Mutations in a minibinder against the bacterial ATP synthase epsilon chain

Target, bacterial ATP synthase epsilon chain: MSNFNLKLITPEGEGYEGEVSEASIPTPDGQISILANHMPLITLVSPGEIKLKTSGKEHYLATEGGVAYVANGLLKILADTAESADSLDEVKIMEAKANAEKLLANITDEQEFATVQATLEKQLAKLSFLKRRKRKL

Starting binder: QLVIDLKKGIPVLMPYDKYKNNPAKLQRDLKKIKRFLEFQGIDPKKIRIDPGKKLSDYEEYKLPYFVVYKKQ

All structures and binding outcomes here are computer predictions, not measurements.

Round 1. V68→R changed a valine in the binder's third strand that grazed target I42. The variant ranked worse than the starting design and was dropped. The arginine only brushed target Q31, I32 and S33. New contacts formed elsewhere, but binder P11 lost its packing against target L41, and binder L13 lost target T27 and I32, suggesting that the long, charged side chain disturbed the neighboring interface.

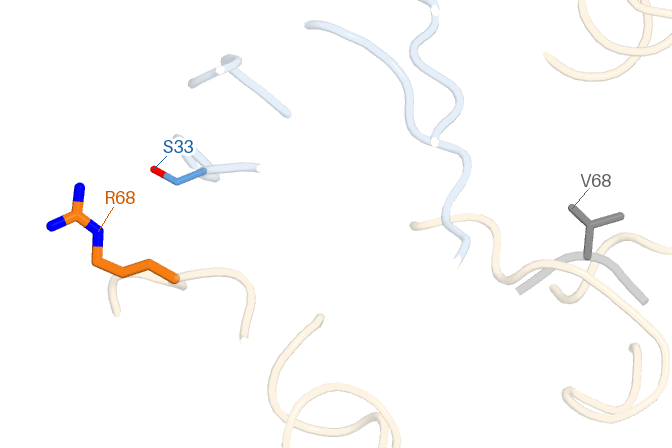
V68→R near target S33, with the old binder laid onto the new pose; in close-ups the old side chain is gray, the new one orange and target residues blue. These views use one predicted model apiece and draw its polar contacts as dashes; the description keeps to bonds found in a majority of the models.

Round 2. M14→R replaced a binder loop methionine that lay against target L44. The modelled interaction got far weaker, and methionine was kept. No reliable pose emerged, but a charged group is plausibly a poor partner for that leucine.

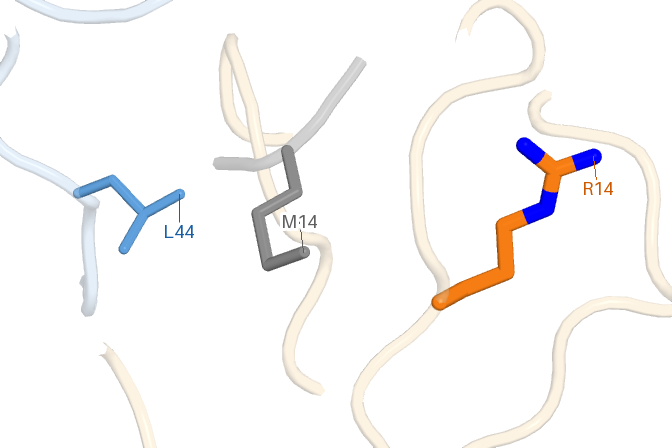
M14→R near target L44, with the variant laid onto the earlier design's pose.

Round 3. Q40→L altered a glutamine in the binder's second helix that hydrogen-bonded to target K76. The variant scored level with the starting design and was not adopted. Leucine rested against target Y69 and K76, while binder F36 gained target A68 and binder F39 gained target I9. Nonpolar contact may have offset the lost hydrogen bond.

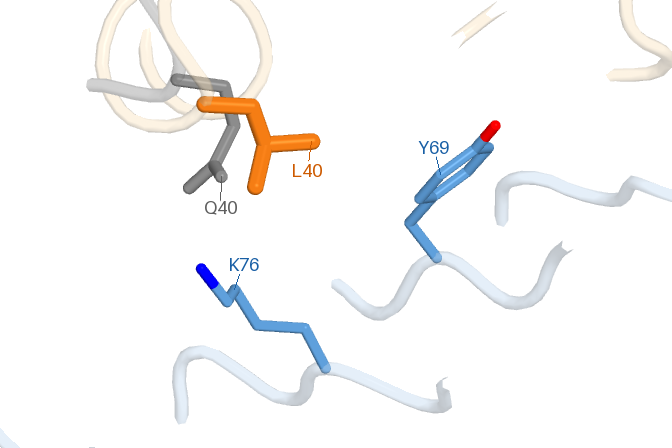
Q40→L with target Y69 and K76.

Round 4. M14→E put an acid in place of the binder methionine beside target L44. It was predicted to bind far more weakly and was discarded. The pose was again uncertain. With both charges faring badly, the position probably needs a nonpolar side chain.

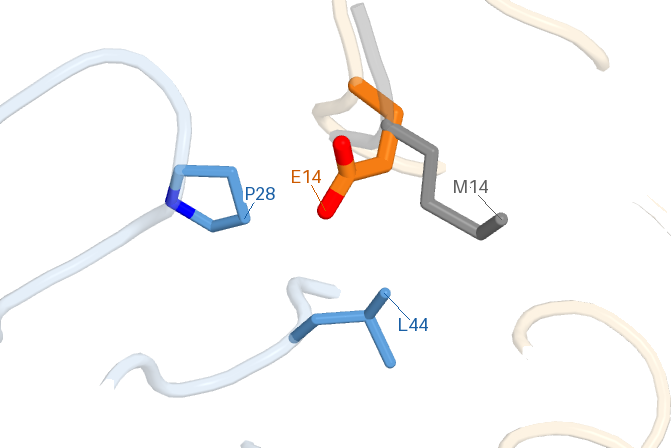
M14→E with target P28 and L44.

Round 5. I10→Y changed an isoleucine in the binder's first strand that nestled against target L41, I42 and Y69. The variant scored below the starting design, which was retained. The model could not place it with confidence; a rigid aromatic ring may be too bulky for this hydrophobic site.

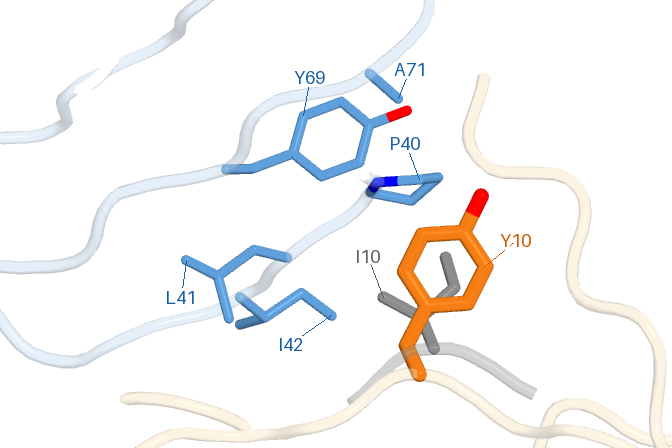
I10→Y with target P40, L41, I42, Y69 and A71.

Round 6. P15→N replaced a binder loop proline that leaned on target P28 and D29. The mutation was predicted to stabilize the complex, and the variant became the best design so far. Asparagine made only glancing contact with target D29, and binder L13 lost its contacts with target T27 and D29. However, binder K18, in the first helix, formed a salt bridge with that aspartate. Removing the rigid proline may have let the loop adjust and bring the charges together.

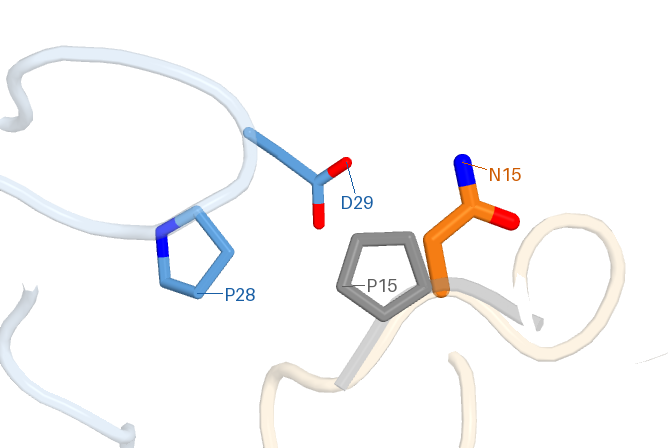
P15→N with target P28 and D29.

Round 7. Q1→W changed the binder's N-terminal residue, which had no persistent contact with the target. The variant ranked far worse than the best design so far and was dropped. It had no dependable pose, and the contacts offer no explanation.

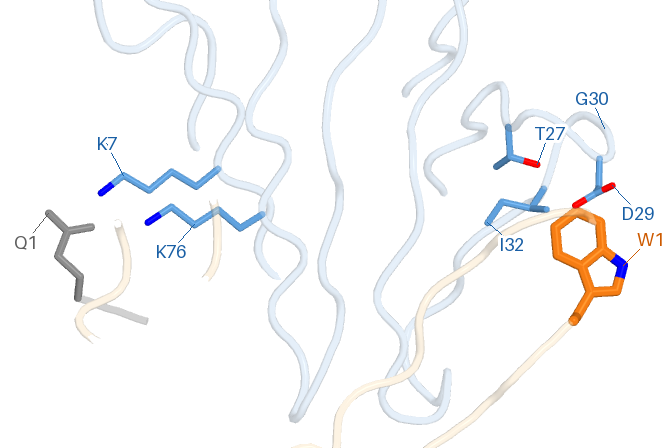
Q1→W with target K7, T27, D29, G30, I32 and K76, the variant laid onto the earlier design's pose.

Round 8. Y19→E replaced a tyrosine in the binder's first helix that just reached target L44. The mutation was predicted to destabilize the complex greatly and was not kept. Glutamate found no steady partner on the target, and the binder shifted. Binder K32 gained a salt bridge with target D80, but binder L2, I10 and L13 lost target K76, Y69 and I32, respectively. The tyrosine may help hold the binding surface in shape despite touching the target so lightly.

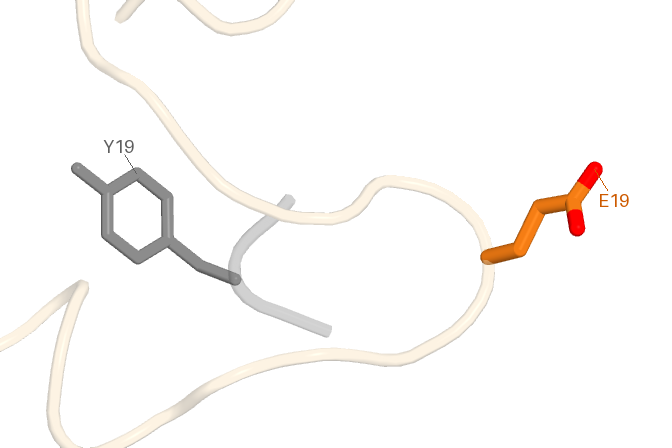
Y19→E, with the old binder laid onto the new pose and no target residue close enough to draw.

Round 9. Q40→K changed the binder glutamine that both hydrogen-bonded to and lay against target K76. The variant scored far below the best design so far and was set aside. No trustworthy pose was found. Since neutral leucine had been tolerated here, repulsion between the two lysines is a likelier cause than loss of the hydrogen bond.

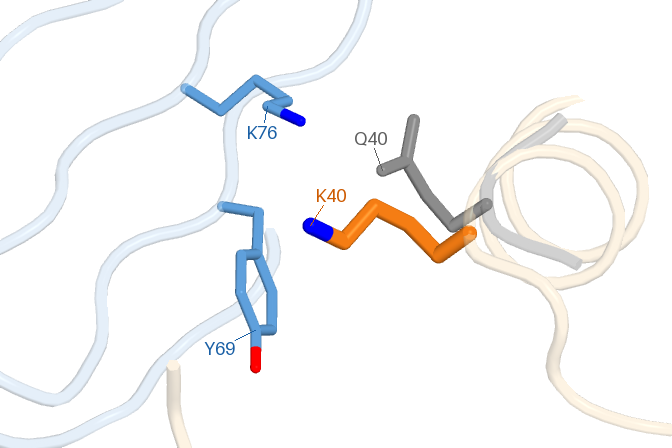
Q40→K with target Y69 and K76.

Round 10. L13→K replaced a binder loop leucine that contacted target I32, L41 and T43 and made a backbone hydrogen bond with target I42. The modelled interaction got stronger, and the mutation was carried forward alongside P15→N. Lysine gave up target I32 but kept the other contacts and added a salt bridge with target D29. It probably suits this site because its hydrocarbon stem can pack while its charged tip reaches the aspartate.

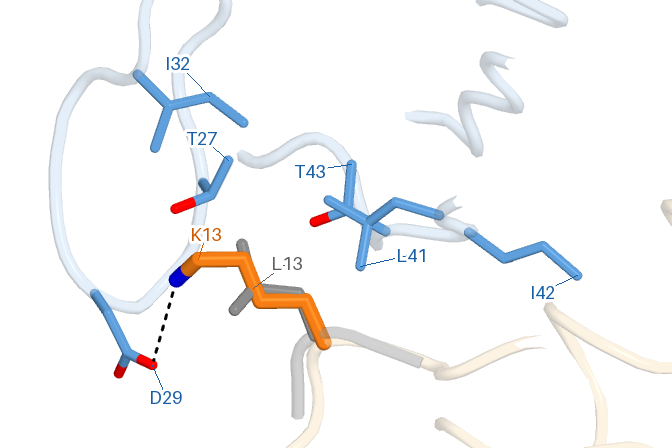
L13→K with target T27, D29, I32, L41, I42 and T43.

Round 11. K54→S altered a binder loop lysine with no lasting target contact. Predicted binding was essentially unchanged, so lysine stayed. Serine also remained clear of the target, as expected for a position outside the interface. A new backbone hydrogen bond between binder L2 and target K76 brought no evident benefit.

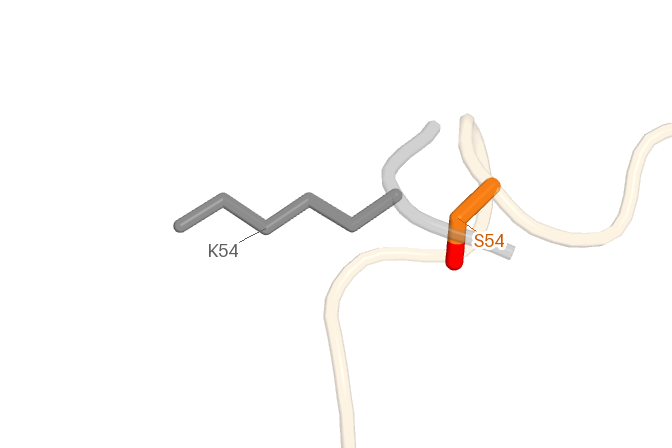
K54→S, with no target residue close enough to draw.

Round 12. F39→S removed a ring from the binder's second helix that rested on target I9 and L78. The variant ranked alongside the best design so far and did not replace it. Serine retained only a faint contact with target L78, which suggests that the ring's packing contributed little.

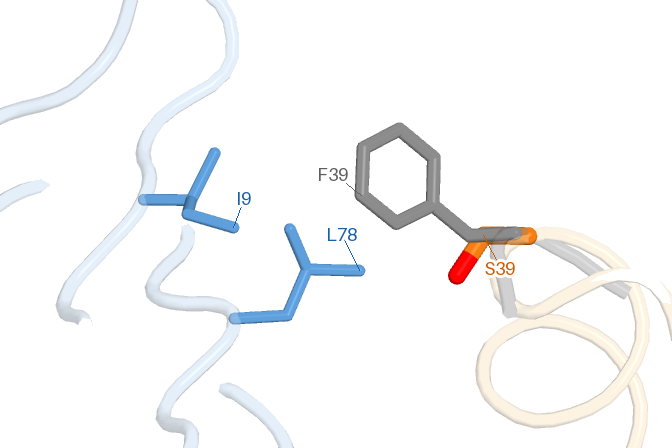
F39→S with target I9 and L78.

Round 13. F36→V changed a phenylalanine one turn earlier on the same helix, which sat against target V67, Y69 and L78. The variant was predicted to bind far more weakly and was rejected. Valine touched the same target residues; binder L37 gained target I42 and binder Q40 gained target Y69, while binder I33 lost target L44. The smaller side chain probably filled the hydrophobic patch less completely, and the helix may have resettled.

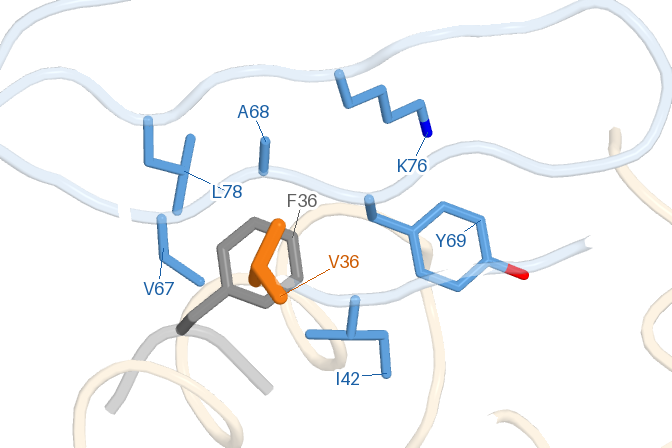
F36→V with target I42, V67, A68, Y69, K76 and L78.

Round 14. L2→I swapped a leucine near the binder's N-terminus, in contact with target L74 and K76, for its isomer. The ranking hardly moved, and leucine was retained. Isoleucine made no consistent target contact, so this packing appeared dispensable.

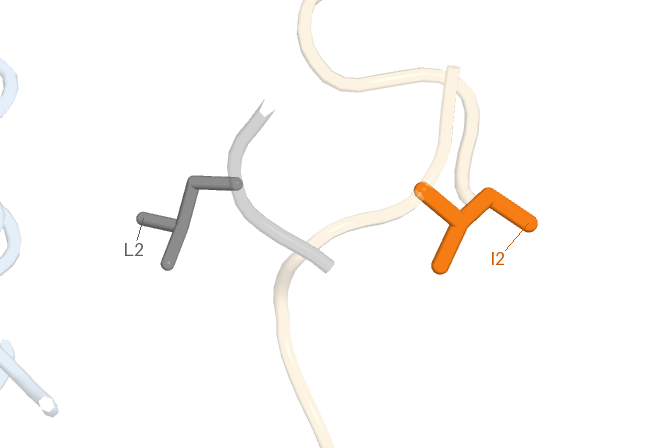
L2→I, with the old binder laid onto the new pose and no target residue close enough to draw.

Round 15. D29→F replaced the binder's own D29, an aspartate in the second helix that abutted target L44. The modelled interaction became much weaker, and the mutation was discarded. The pose was too uncertain to show why. Although phenylalanine would seem a natural partner for leucine, the ring may not fit, or the aspartate may support the binder's fold.

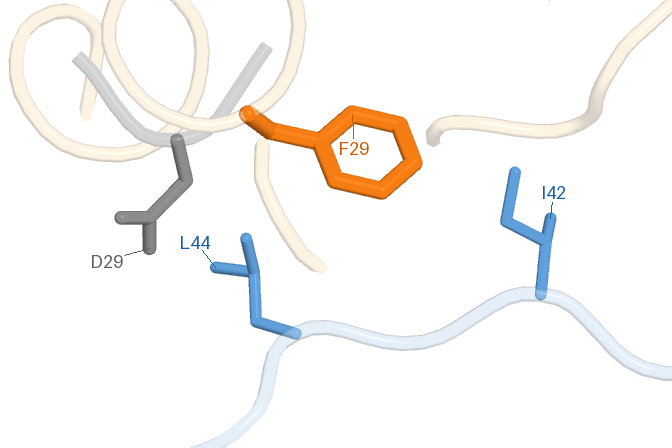
Binder D29→F with target I42 and L44.

Round 16. K13→Y replaced the binder lysine that formed a salt bridge with target D29, packed against target L41 and T43, and hydrogen-bonded through its backbone to target I42. The variant scored below the best design so far, and lysine was kept. Tyrosine preserved the backbone bond and spread across target T27, D29, I32, L41 and T43, while binder K18 gained a hydrogen bond to the backbone of target P28. The broader packing apparently did not make up for the lost charge pair.

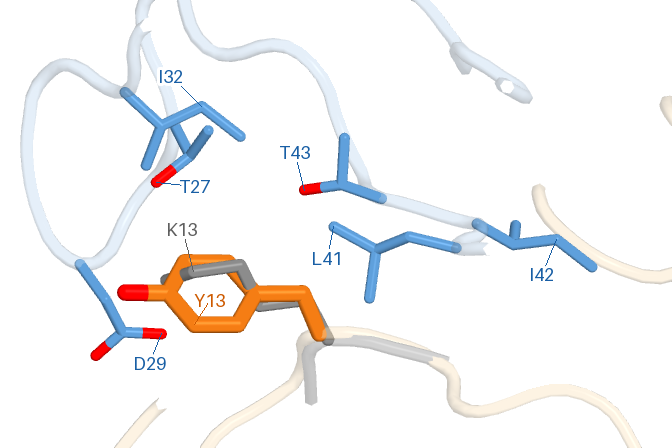
K13→Y with target T27, D29, I32, L41, I42 and T43.

The best design overall carried L13→K + P15→N. It ranked far better than the starting design, and its interface was predicted with confidence.

Final binder: QLVIDLKKGIPVKMNYDKYKNNPAKLQRDLKKIKRFLEFQGIDPKKIRIDPGKKLSDYEEYKLPYFVVYKKQ

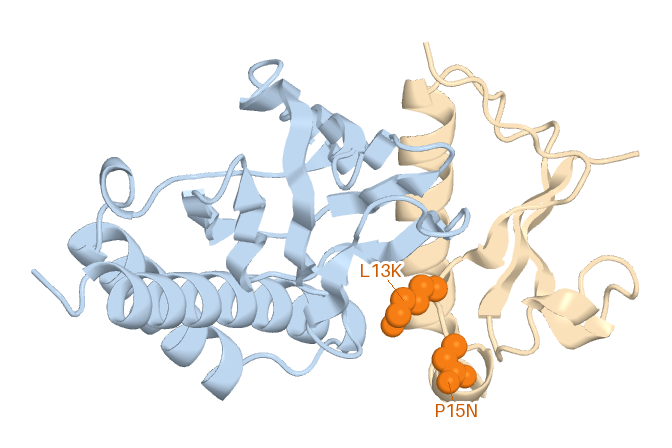
The whole final complex, with the target pale blue, the binder pale orange and side chains that differ from the start as orange spheres.

Taken together, the predictions favored a binder that covers the target's hydrophobic strands and offers positive charge to the loop beside them. Binder P11 and K13 made backbone hydrogen bonds with target I42, and binder I10, V12, M14, I33 and F36 packed over the surface formed by target L41, I42, L44, V67, Y69 and L78. Among the residues tried, the model preferred isoleucine to a bulkier ring at binder position 10, nonpolar methionine at 14 and a large aromatic at 36. Near target D29, it favored lysine at binder position 13 and asparagine over proline at 15, a change accompanied by a salt bridge from binder K18. Binder position 40 accepted either neutral residue examined, and positions 2, 39 and 54 tolerated their substitutions.

The predictions argued against either charge at binder position 14, lysine facing target K76, a smaller side chain at 36 and arginine at 68. They also disfavored phenylalanine at binder position 29, glutamate at 19 and tryptophan at 1, the last two showing that a residue with little or no target contact was not necessarily free to change.